# Shaping a minibinder for a CoiA nuclease-like domain

The target surface in this study ran across several beta strands, with helices and loops alongside them. It mixed aliphatic and aromatic side chains with glycines and a scattering of polar and charged residues. It belonged to a competence protein CoiA nuclease-like domain-containing protein from Streptomyces, and the sequence used may represent just one domain.

Target sequence: MFHKELGAINLSELDLTSAGDRRLWESLHGKTVRGDLECLECRENDPGCPQWMFLRLWKGRPVAVHYSTGIRHPTAPESPRHKALKERIARVAEHAGFSADLEACAADGRRRTDVLVHGENGLQLGCEIQLSYATAHAVAKRSDIARADGLTPLWTTDDIGAPLIERTPWARIDKMPLEAFSSGNALLVRGGVKGLNLKKCDSRNPLLILSG

The binder began as a helical design of 94 residues, for which no reliable placement on the target was predicted.

Starting sequence: SVIEEVFAQLDLDGFSEEDREIFEQFKNALVDGDDEAIDEILESDQVEGLARVLLNEFDYVLDANPNASAKEILQLVKMRMSIRLGLAGLESSQ

A model of the two together, with the target as the first chain:
């Protein structure tokens, strides 16, 4: 059950032998762009994060297909640890004098940011929390989408094997139970600012080498 | 302050005493909110040394903001370090 701008459209009831339904189909199929057709199921589940679709024929039947996004589809519930750390980062940002939005979505539906922190003059820090497995490709794709939207990324993980180094700015914390995140207890934070590495050729002529 | 923590992260061993003095003066101007001193430093030839150090520290940050001014770079650094310090249980002052 999907629609945009023409109202709700039920593709399962669309009969292409009907002249009216065929005309509607032909007016949309191959003639829409991202932003024309919104998934109503996704809207019901998360109205702040629109998911866009396009139409195709599959074995002669009308179907709607989601545009690819960098957003992790919610096929599983958010873990309590992920939620607690997300809310903690937002509180930390607000205590530091910045505003923060949880689960901030791009209008085009390509990006949902765990915590979006707002600085002066439209500067934005996109904080991502990765407490589960992610591939280097997935990290790069999500970071590229955020960068294209003008967000400065910061990824937080508790996984020593996470493929973040040299791909995105990162911080790593120890694996901790939910209570450590929700209580506000201090965390041991590793990584952060990309360090300057000096090449030690001699004691009086150091060269700066960027790590990464 | 967050500004002091950012500057403490910089490895200045490879820089001249003049450059280190510029960094100290710039840090103090930012901490004090001395807008006139900030503007004077940013308009001098000395800002290029500071900008090079900050650019080297934040290459990934600048990919998203390629035309960022030195003030904007420092704001982005402040935002990032505030998250780190807050997670570590260190309150930032504003």
């Amino acid at each position: 059950m999907f629609h945009k701008e023409l109202g709700a459209i039920n593709l399962s009831e669309l009969d292409l032998t009907s002249a009216g339904d065929r005309r509607l189909w032909e007016s949309l199929h191959g003639k829409t762009v991202r932003g024309d057709l919104e998934c109503l199921e996704c809207r019901e589940n998360d109205p702040g994060c629109p998911q866009w679709m396009f139409l195709r024929l599959w074995k002669g039947r009308p179907v709607a297909v989601h545009y690819s996004t960098g957003i992790r589809h919610p096929t599983a519930p958010e873990s309590p640890r992920h939620k607690a750390l997300k809310e903690r980062i937002a509180r930390v940002a607000e205590h530091a004098g910045f505003s923060a939005d949880l689960e901030a979505c791009a209008a085009d539906g390509r990006r949902r940011t765990d915590v979006l922190v707002h600085g002066e003059n439209g500067l934005q820090l996109g904080c991502e929390i990765q407490l589960s497995y992610a591939t280097a490709h997935a990290v790069a794709k999500r970071s590229d989408i955020a960068r294209a939207d003008g967000l400065t990324p910061l990824w937080t993980t508790d996984d020593i094997g996470a493929p973040l180094i040299e791909r995105t700015p990162w911080a790593r914390i120890d694996k901790m139970p939910l209570e450590a995140f929700s209580s506000g207890n201090a965390l041991l934070v590793r990584g952060g600012v990309k360090g300057l590495n000096l090449k030690k050729c001699d004691s009086r002529n150091p060269l700066l080498i960027l790590s990464g | 302050s967050v500004i002091e923590e950012v500057f403490a992260q910089l490895d200045l061993d490879g820089f001249s005493e003049e450059d280190r003095e510029i960094f100290e003066q710039f840090k103090n101007a930012l901490v004090d909110g001395d807008d006139e001193a900030i503007d004077e430093i940013l308009e001098s030839d000395q800002v290029e040394g500071l900008a090079r150090v900050l650019l080297n520290e934040f290459d990934y940050v600048l990919d998203a903001n390629p035309n960022a001014s030195a003030k904007e770079i420092l704001q982005l650094v402040k935002m990032r370090m505030s998250i780190r310090l807050g997670l570590a249980g260190l309150e930032s002052s504003q």

A script chose the mutations, and each mutant was built on and compared with the current lead, meaning the best design up to that point. Every structure and binding verdict here was predicted from a modeled interface, not measured.

## 1. p.Ala64Ser + p.Glu72Val

The binder's Ala64 lay in a loop and Glu72 in helix 6, its last helix, and neither had a definable partner on the target. The mutant underperformed in silico. Adding a hydroxyl and removing a charge left the binder without a credible placement, so contacts could not explain the decline.

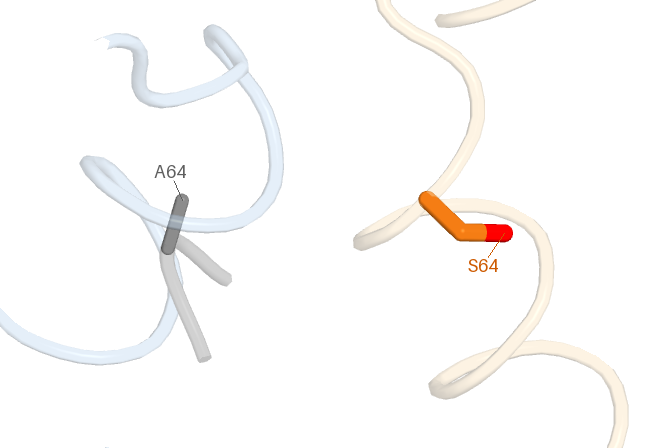
The p.Ala64Ser site, with the old binder overlaid on the new pose; close-ups show old side chains in gray, new ones in orange and target residues in blue, though none was near enough here. Dashes in these pictures mark polar contacts in a single prediction; a bond that most other predictions lack is treated as absent in the text.

## 2. p.Phe58Leu + p.Ile83Thr

These mutations removed an aromatic ring from a binder loop and made a helix 6 position smaller and more polar. Neither original residue had established contacts. The pair was expected to hurt, and the binder's position remained uncertain.

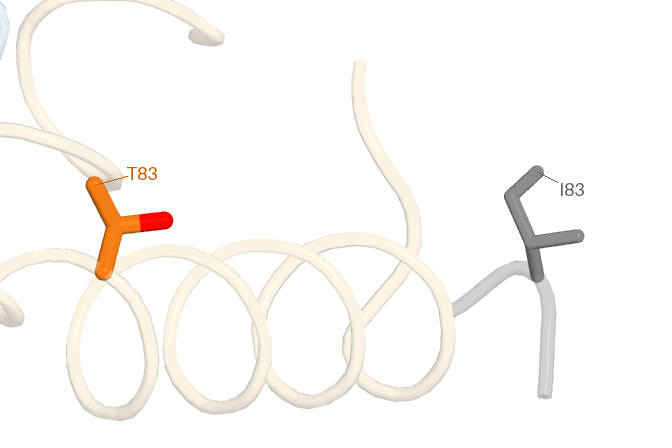
The p.Ile83Thr site, with the old binder overlaid on the new pose and no target residue in range.

## 3. p.Gln9Val + p.Arg84His + p.Ala88Arg

The binder's Gln9 in helix 1 became valine, while an arginine effectively moved one turn along helix 6. None of these sites had a known partner. The prediction was essentially unchanged, no dependable binding mode emerged, and the starting design remained the current lead.

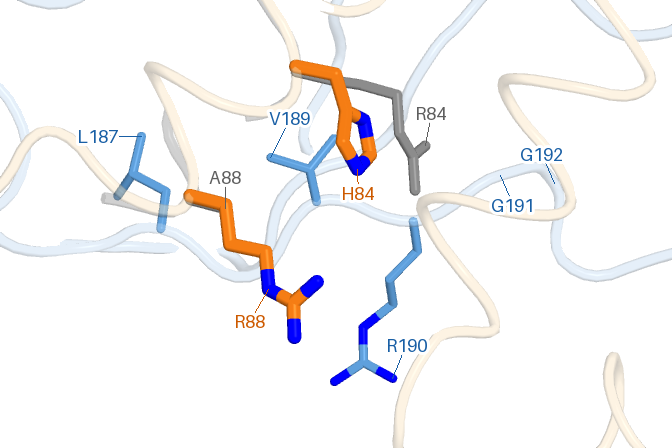
The p.Arg84His + p.Ala88Arg sites with target Leu187, Val189, Arg190, Gly191 and Gly192.

## 4. p.Tyr60Glu + p.Met79Tyr + p.Gly86Glu

Glutamates entered binder helices 5 and 6, and a ring replaced the flexible Met79, all at sites without assigned contacts. In silico, this combination underperformed. It too lacked a trustworthy docking position, leaving the cause open.

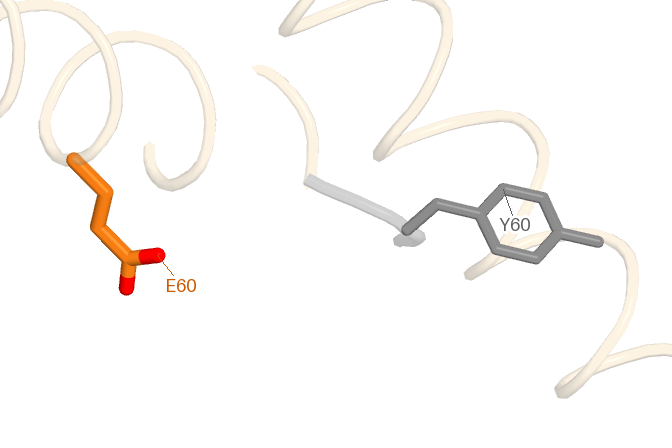
The p.Tyr60Glu site, with the old binder superimposed on the new pose and no target residue nearby.

## 5. p.Ala64Gln + p.Ser82Leu + p.Gly89Leu

Three small binder residues with no defined partners grew larger: Ser82 in helix 6, and Ala64 and Gly89 in loops. Together the mutations were expected to hurt. The extra nonpolar surface did not produce a convincing interface.

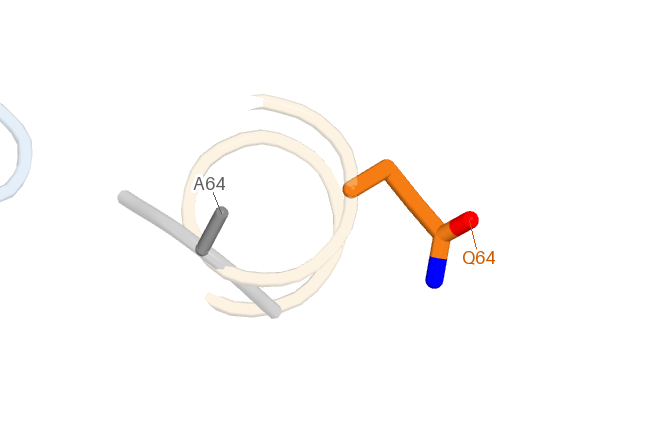
The p.Ala64Gln site, with the old binder laid over the new pose and no target residue close enough to draw.

## 6. p.Tyr60His + p.Ile83Thr + p.Ser92Ile

The binder's helical Tyr60 and Ile83 became smaller and more polar, while Ser92 in the tail became hydrophobic. Their original contacts were unknown. This mutant underperformed the current lead in silico, again with no reliable complex to interpret.

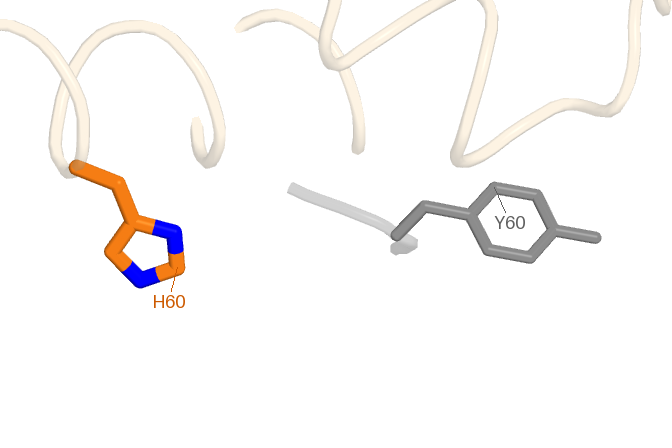
The p.Tyr60His site, with the old binder overlaid on the new pose and no target residue within reach.

## 7. p.Met79Tyr + p.Ile83Val

One turn apart on binder helix 6, and still without assigned partners, Met79 gained a ring and Ile83 lost a carbon. The change was expected to hurt. Placement stayed unresolved, and the starting sequence carried on unaltered.

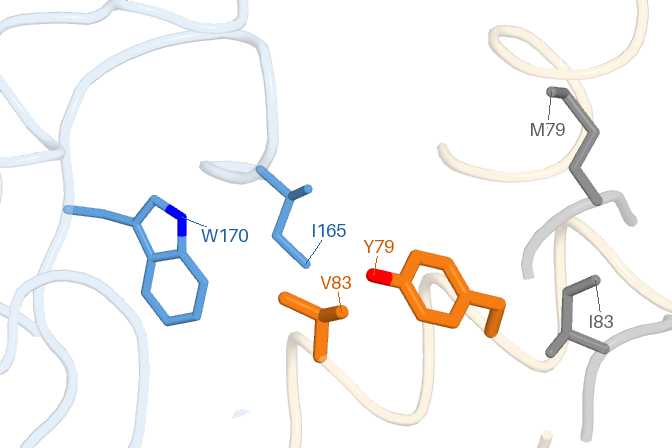
The p.Met79Tyr + p.Ile83Val sites with target Ile165 and Trp170, the old binder overlaid on the new pose.

## 8. p.Glu72Asp + p.Arg84Trp

On binder helix 6, Glu72 was shortened and the charged Arg84 gave way to an indole ring. Neither had shown dependable contacts. The mutant outperformed the starting design in silico by a wide margin and became the current lead.

The binder now had a well-defined position. Its Trp84 lay against target Trp170, Ala171, Val189 and Gly191, while its Asp72 touched target Leu123. Alanine and glycine leave room for a broad ring, and nonpolar neighbors suit tryptophan better than arginine. Trp84 was therefore a plausible anchor, although the two mutations were not tested separately.

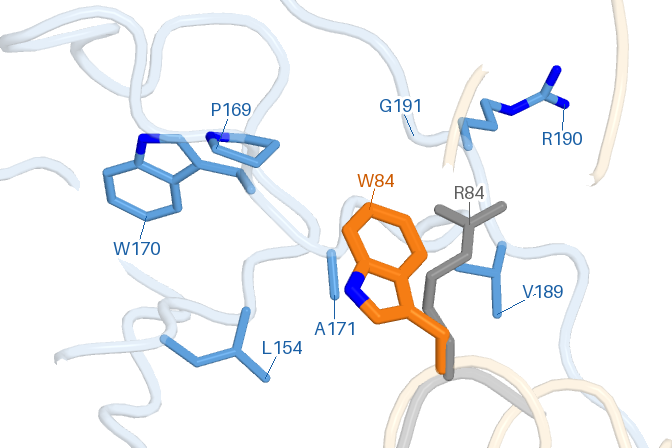
The p.Arg84Trp site among target Leu154, Pro169, Trp170, Ala171, Val189, Arg190 and Gly191.

## 9. p.Tyr60Trp + p.Leu74Ala + p.Arg80Val

The binder's Tyr60, in helix 5, rested on target Thr168 and Pro169. In helix 6, Leu74 had no lasting contact, while Arg80 touched target Leu125, Thr152 and Leu154 and hydrogen-bonded to the backbone of Pro153. The three mutations were expected to help greatly, and all were carried forward.

The binder shifted, setting Trp60 against target Thr152, Arg167, Pro169 and Val193, and Val80 against target Leu125 and Pro169. Binder Val2 and Phe58 reached target Val189 and Val193, respectively, and binder Asp63 formed a salt bridge with target Arg167. Some earlier packing disappeared, including binder Leu76 on target Leu123. A compact valine may have suited the nonpolar strand surface and let the larger ring settle nearby, but the gain belonged to the set.

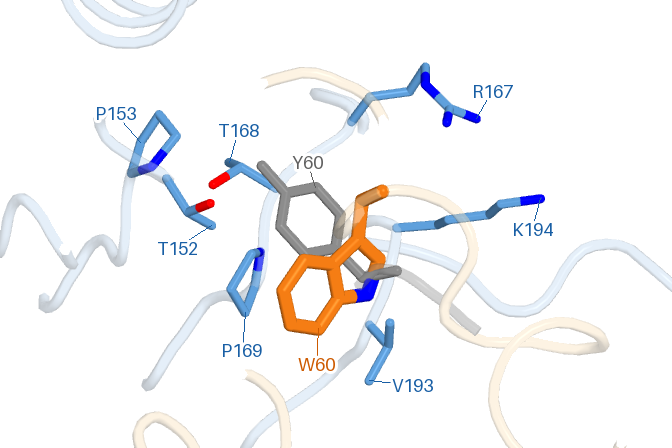
The p.Tyr60Trp site with target residues including Thr152, Arg167, Thr168, Pro169 and Val193.

## 10. p.Ala64Thr + p.Ile83Lys

The binder's loop residue Ala64 touched target Arg147 and Gly150, and its Ile83 nestled against target Ala93 and Leu154. Replacing both was expected to hurt severely, and the binder no longer docked convincingly. Burying lysine's charge among nonpolar residues was the likely problem, though the branched threonine could also have contributed.

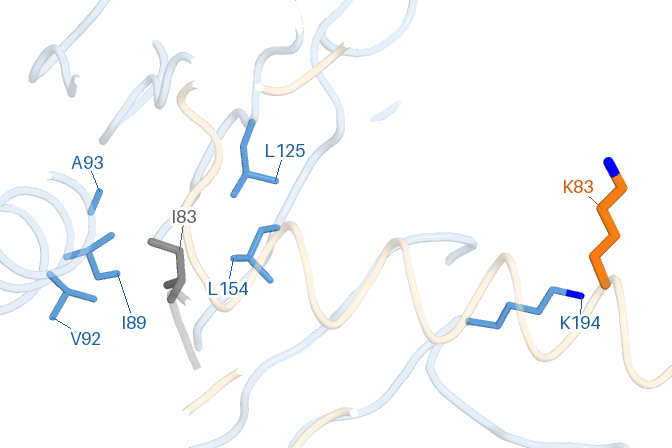
The p.Ile83Lys site, with the mutant overlaid on the earlier pose beside target Ile89, Val92, Ala93, Leu125, Leu154 and Lys194.

## 11. p.Val80Leu + p.Ile83Trp + p.Leu87Glu

These sites formed a stripe along binder helix 6. Val80 met target Leu125 and Pro169, and Ile83 met target Ala93 and Leu154. Leu87 lay against target Arg88 and Ile89, its backbone hydrogen-bonding to Arg88 and Leu187. The mutant underperformed in silico.

In a shifted pose, Trp83 spread across target residues including Arg88, Ile89, Val92 and Leu154, but Leu80 only grazed target Leu154, and Glu87 made just a backbone hydrogen bond to target Gly184. The salt bridges to target Arg167 vanished. Extra bulk and a new charge probably unseated the helix, so one well-connected tryptophan did not mean a better interface.

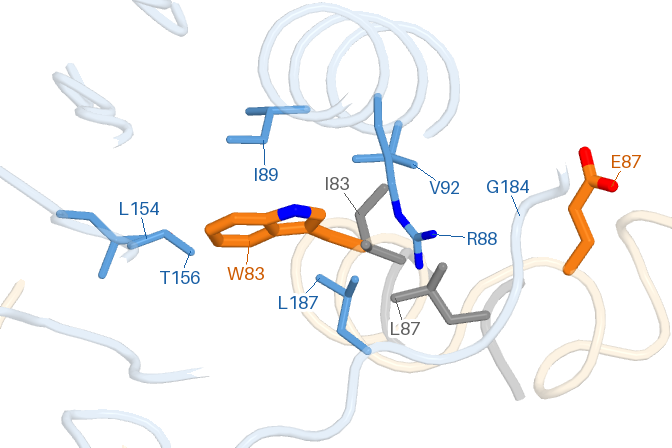
The p.Ile83Trp + p.Leu87Glu sites with target Arg88, Ile89, Val92, Leu154, Thr156, Gly184 and Leu187, the old binder overlaid on the new pose.

## 12. p.Asp59Ser + p.Leu90Glu

Asp59 in binder helix 5 formed a salt bridge with target Arg167, and Leu90 in the tail touched target Asn185. In silico, the mutant underperformed badly.

Neither replacement kept a stable contact. The binder moved, pairing its Asp45 with target Lys194 but pulling its Phe58 and Trp60 off target Val193. Serine could not supply the lost negative charge, which may have helped orient helix 5, though losing the leucine could also have mattered.

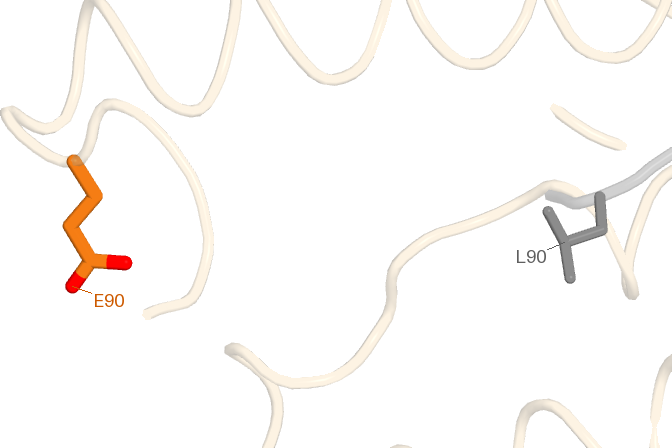
The p.Leu90Glu site, with the old binder superimposed on the new pose and no target residue in range.

## 13. p.Glu57Asp + p.Ala64Met + p.Ala88Trp

Glu57 in binder helix 4 only brushed target Val193, Lys194 and Asn197. The binder's Ala64 sat against target Arg147 and Gly150, and its Ala88, in helix 6, against target Val189. This trio was expected to hurt considerably.

Asp57 skimmed target Gly195 and Lys199, Met64 reached target Arg147, Thr152 and Pro153, and Trp88 covered target Leu188 and Val189. However, the binder shifted and lost its salt bridges to target Arg167. The small alanines may have allowed a close approach that larger residues prevented.

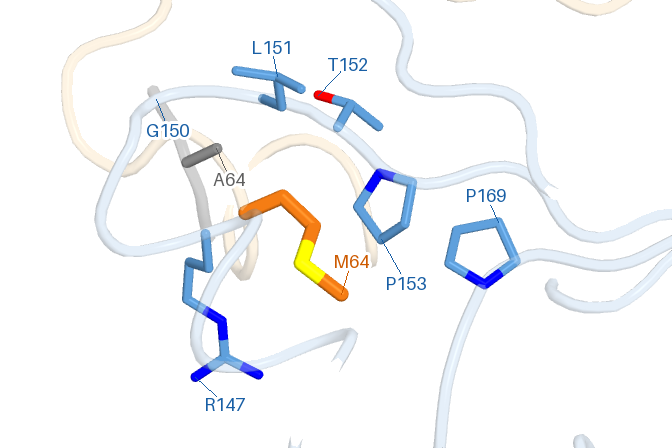
The p.Ala64Met site with target Arg147, Gly150, Leu151, Thr152, Pro153 and Pro169.

## 14. p.Asp59Glu + p.Met79Glu

The binder's Asp59 paired with target Arg167, while Met79 in helix 6 lay across target Phe98, Val117, Gly119 and Leu125. With glutamate at both sites, the design strongly underperformed in silico.

The pose changed, and Glu59 paired with target Lys194 instead. Glu79 still touched target Phe98 and hydrogen-bonded to the Gly119 backbone, but lost Val117 and Leu125. A carboxylate was probably a poor substitute for methionine on this oily patch, and keeping the charge at position 59 did not preserve its partner.

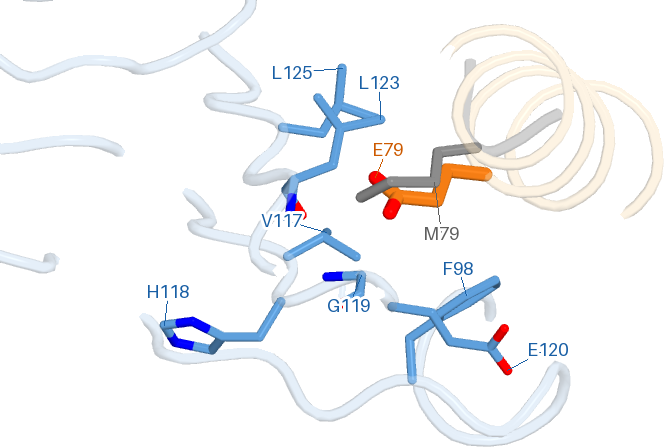
The p.Met79Glu site with target residues including Phe98, Val117, Gly119 and Leu125.

## 15. p.Asp72Gln + p.Glu91Asp

Binder Asp72 hydrogen-bonded to target Asn121 and touched Leu123. In the binder's tail, Glu91 contacted target Arg88 and Gly184 and formed a salt bridge with target Arg91. The mutations made little predicted difference and were not kept.

Gln72 retained the same neighbors, and binder Gln75 gained a hydrogen bond to target Asn121, but Asp91 had no lasting partner. Either the tail's salt bridge contributed little, or gains elsewhere offset its loss.

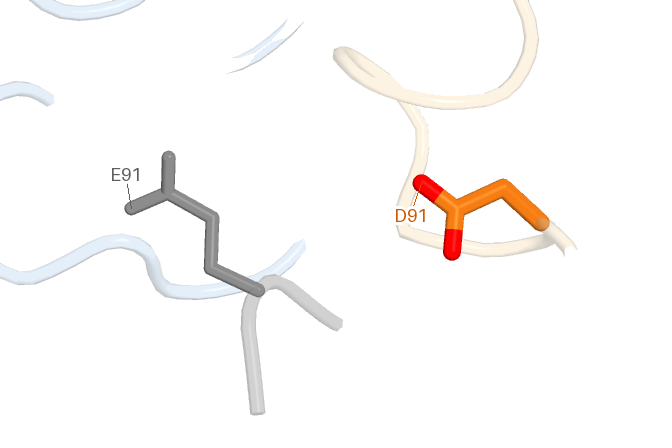
The p.Glu91Asp site, with the old binder laid over the new pose and no target residue nearby.

## 16. p.Glu57Gln + p.Lys71Gln + p.Leu76Glu

The binder's Glu57 lightly touched target Val193, Lys194 and Asn197. On helix 6, Lys71 grazed target Glu120 and Leu76 rested on target Thr152. The combination was expected to hurt.

Gln57 reached target Pro169, Gln71 had no stable partner, and Glu76 added a hydrogen bond to target Thr152. Yet the binder moved, separating its Phe58 from target Val193 and its Asp59 from target Arg167. The new interactions apparently did not repay those losses.

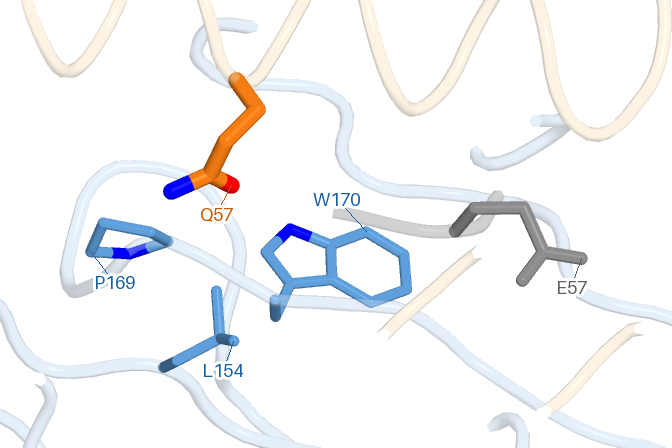
The p.Glu57Gln site with target Leu154, Pro169 and Trp170, the old binder overlaid on the new pose.

## 17. p.Glu57Gln + p.Phe58Lys + p.Ala88Met

Next to the binder's loosely engaged Glu57, Phe58 leaned on target Val193, while binder Ala88 met target Val189. The mutant underperformed the current lead in silico by a large margin.

Met88 still touched target Val189, but Gln57 and Lys58 made no lasting contact. The salt bridges to target Arg167 were lost, as was the contact between binder Trp84 and target Trp170. Removing the aromatic ring and crowding position 88 were both plausible causes.

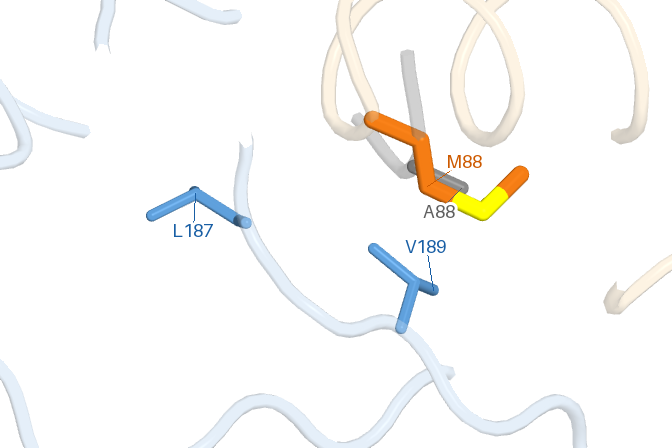
The p.Ala88Met site with target Leu187 and Val189.

## What this target wants from a binder

The best design overall was mutant 9, carrying p.Tyr60Trp + p.Glu72Asp + p.Leu74Ala + p.Arg80Val + p.Arg84Trp. It far outperformed the starting design in silico and had a confidently predicted interface.

Final sequence: SVIEEVFAQLDLDGFSEEDREIFEQFKNALVDGDDEAIDEILESDQVEGLARVLLNEFDWVLDANPNASAKDIAQLVKMVMSIWLGLAGLESSQ

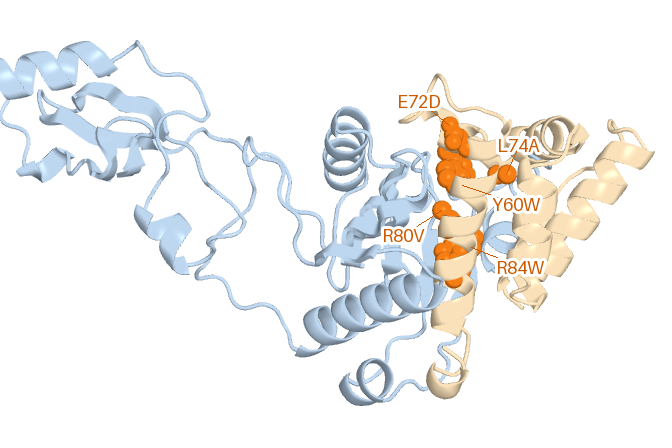
The final complex, with the target in pale blue, the binder in pale orange and side chains that differ from the start as orange spheres.

The predictions favored a hydrophobic face on binder helix 6. Met79 covered the target's Phe98 and Val117, Val80 its Leu125 and Pro169, Ile83 its Ala93 and Leu154, and Leu87 its Arg88 and Ile89. Trp84 supplied a broad ring beside target Trp170, Ala171 and Gly191.

They also favored aromatic residues at binder positions 58 and 60, near target Val193, and aspartates at 59 and 63, facing target Arg167. Alanine appeared to suit binder positions 64 and 88, while 72 and 91 tolerated the polar replacements tried.

The predictions disfavored mutants that put charge on the binder's packing positions 58, 76, 79, 83 and 87, or added bulk at 64, 83 and 88. Because mutations always came in groups, these individual preferences remained inferences. The recurring pattern was that a new local contact did not make up for disturbing the hydrophobic fit and the salt bridges to target Arg167.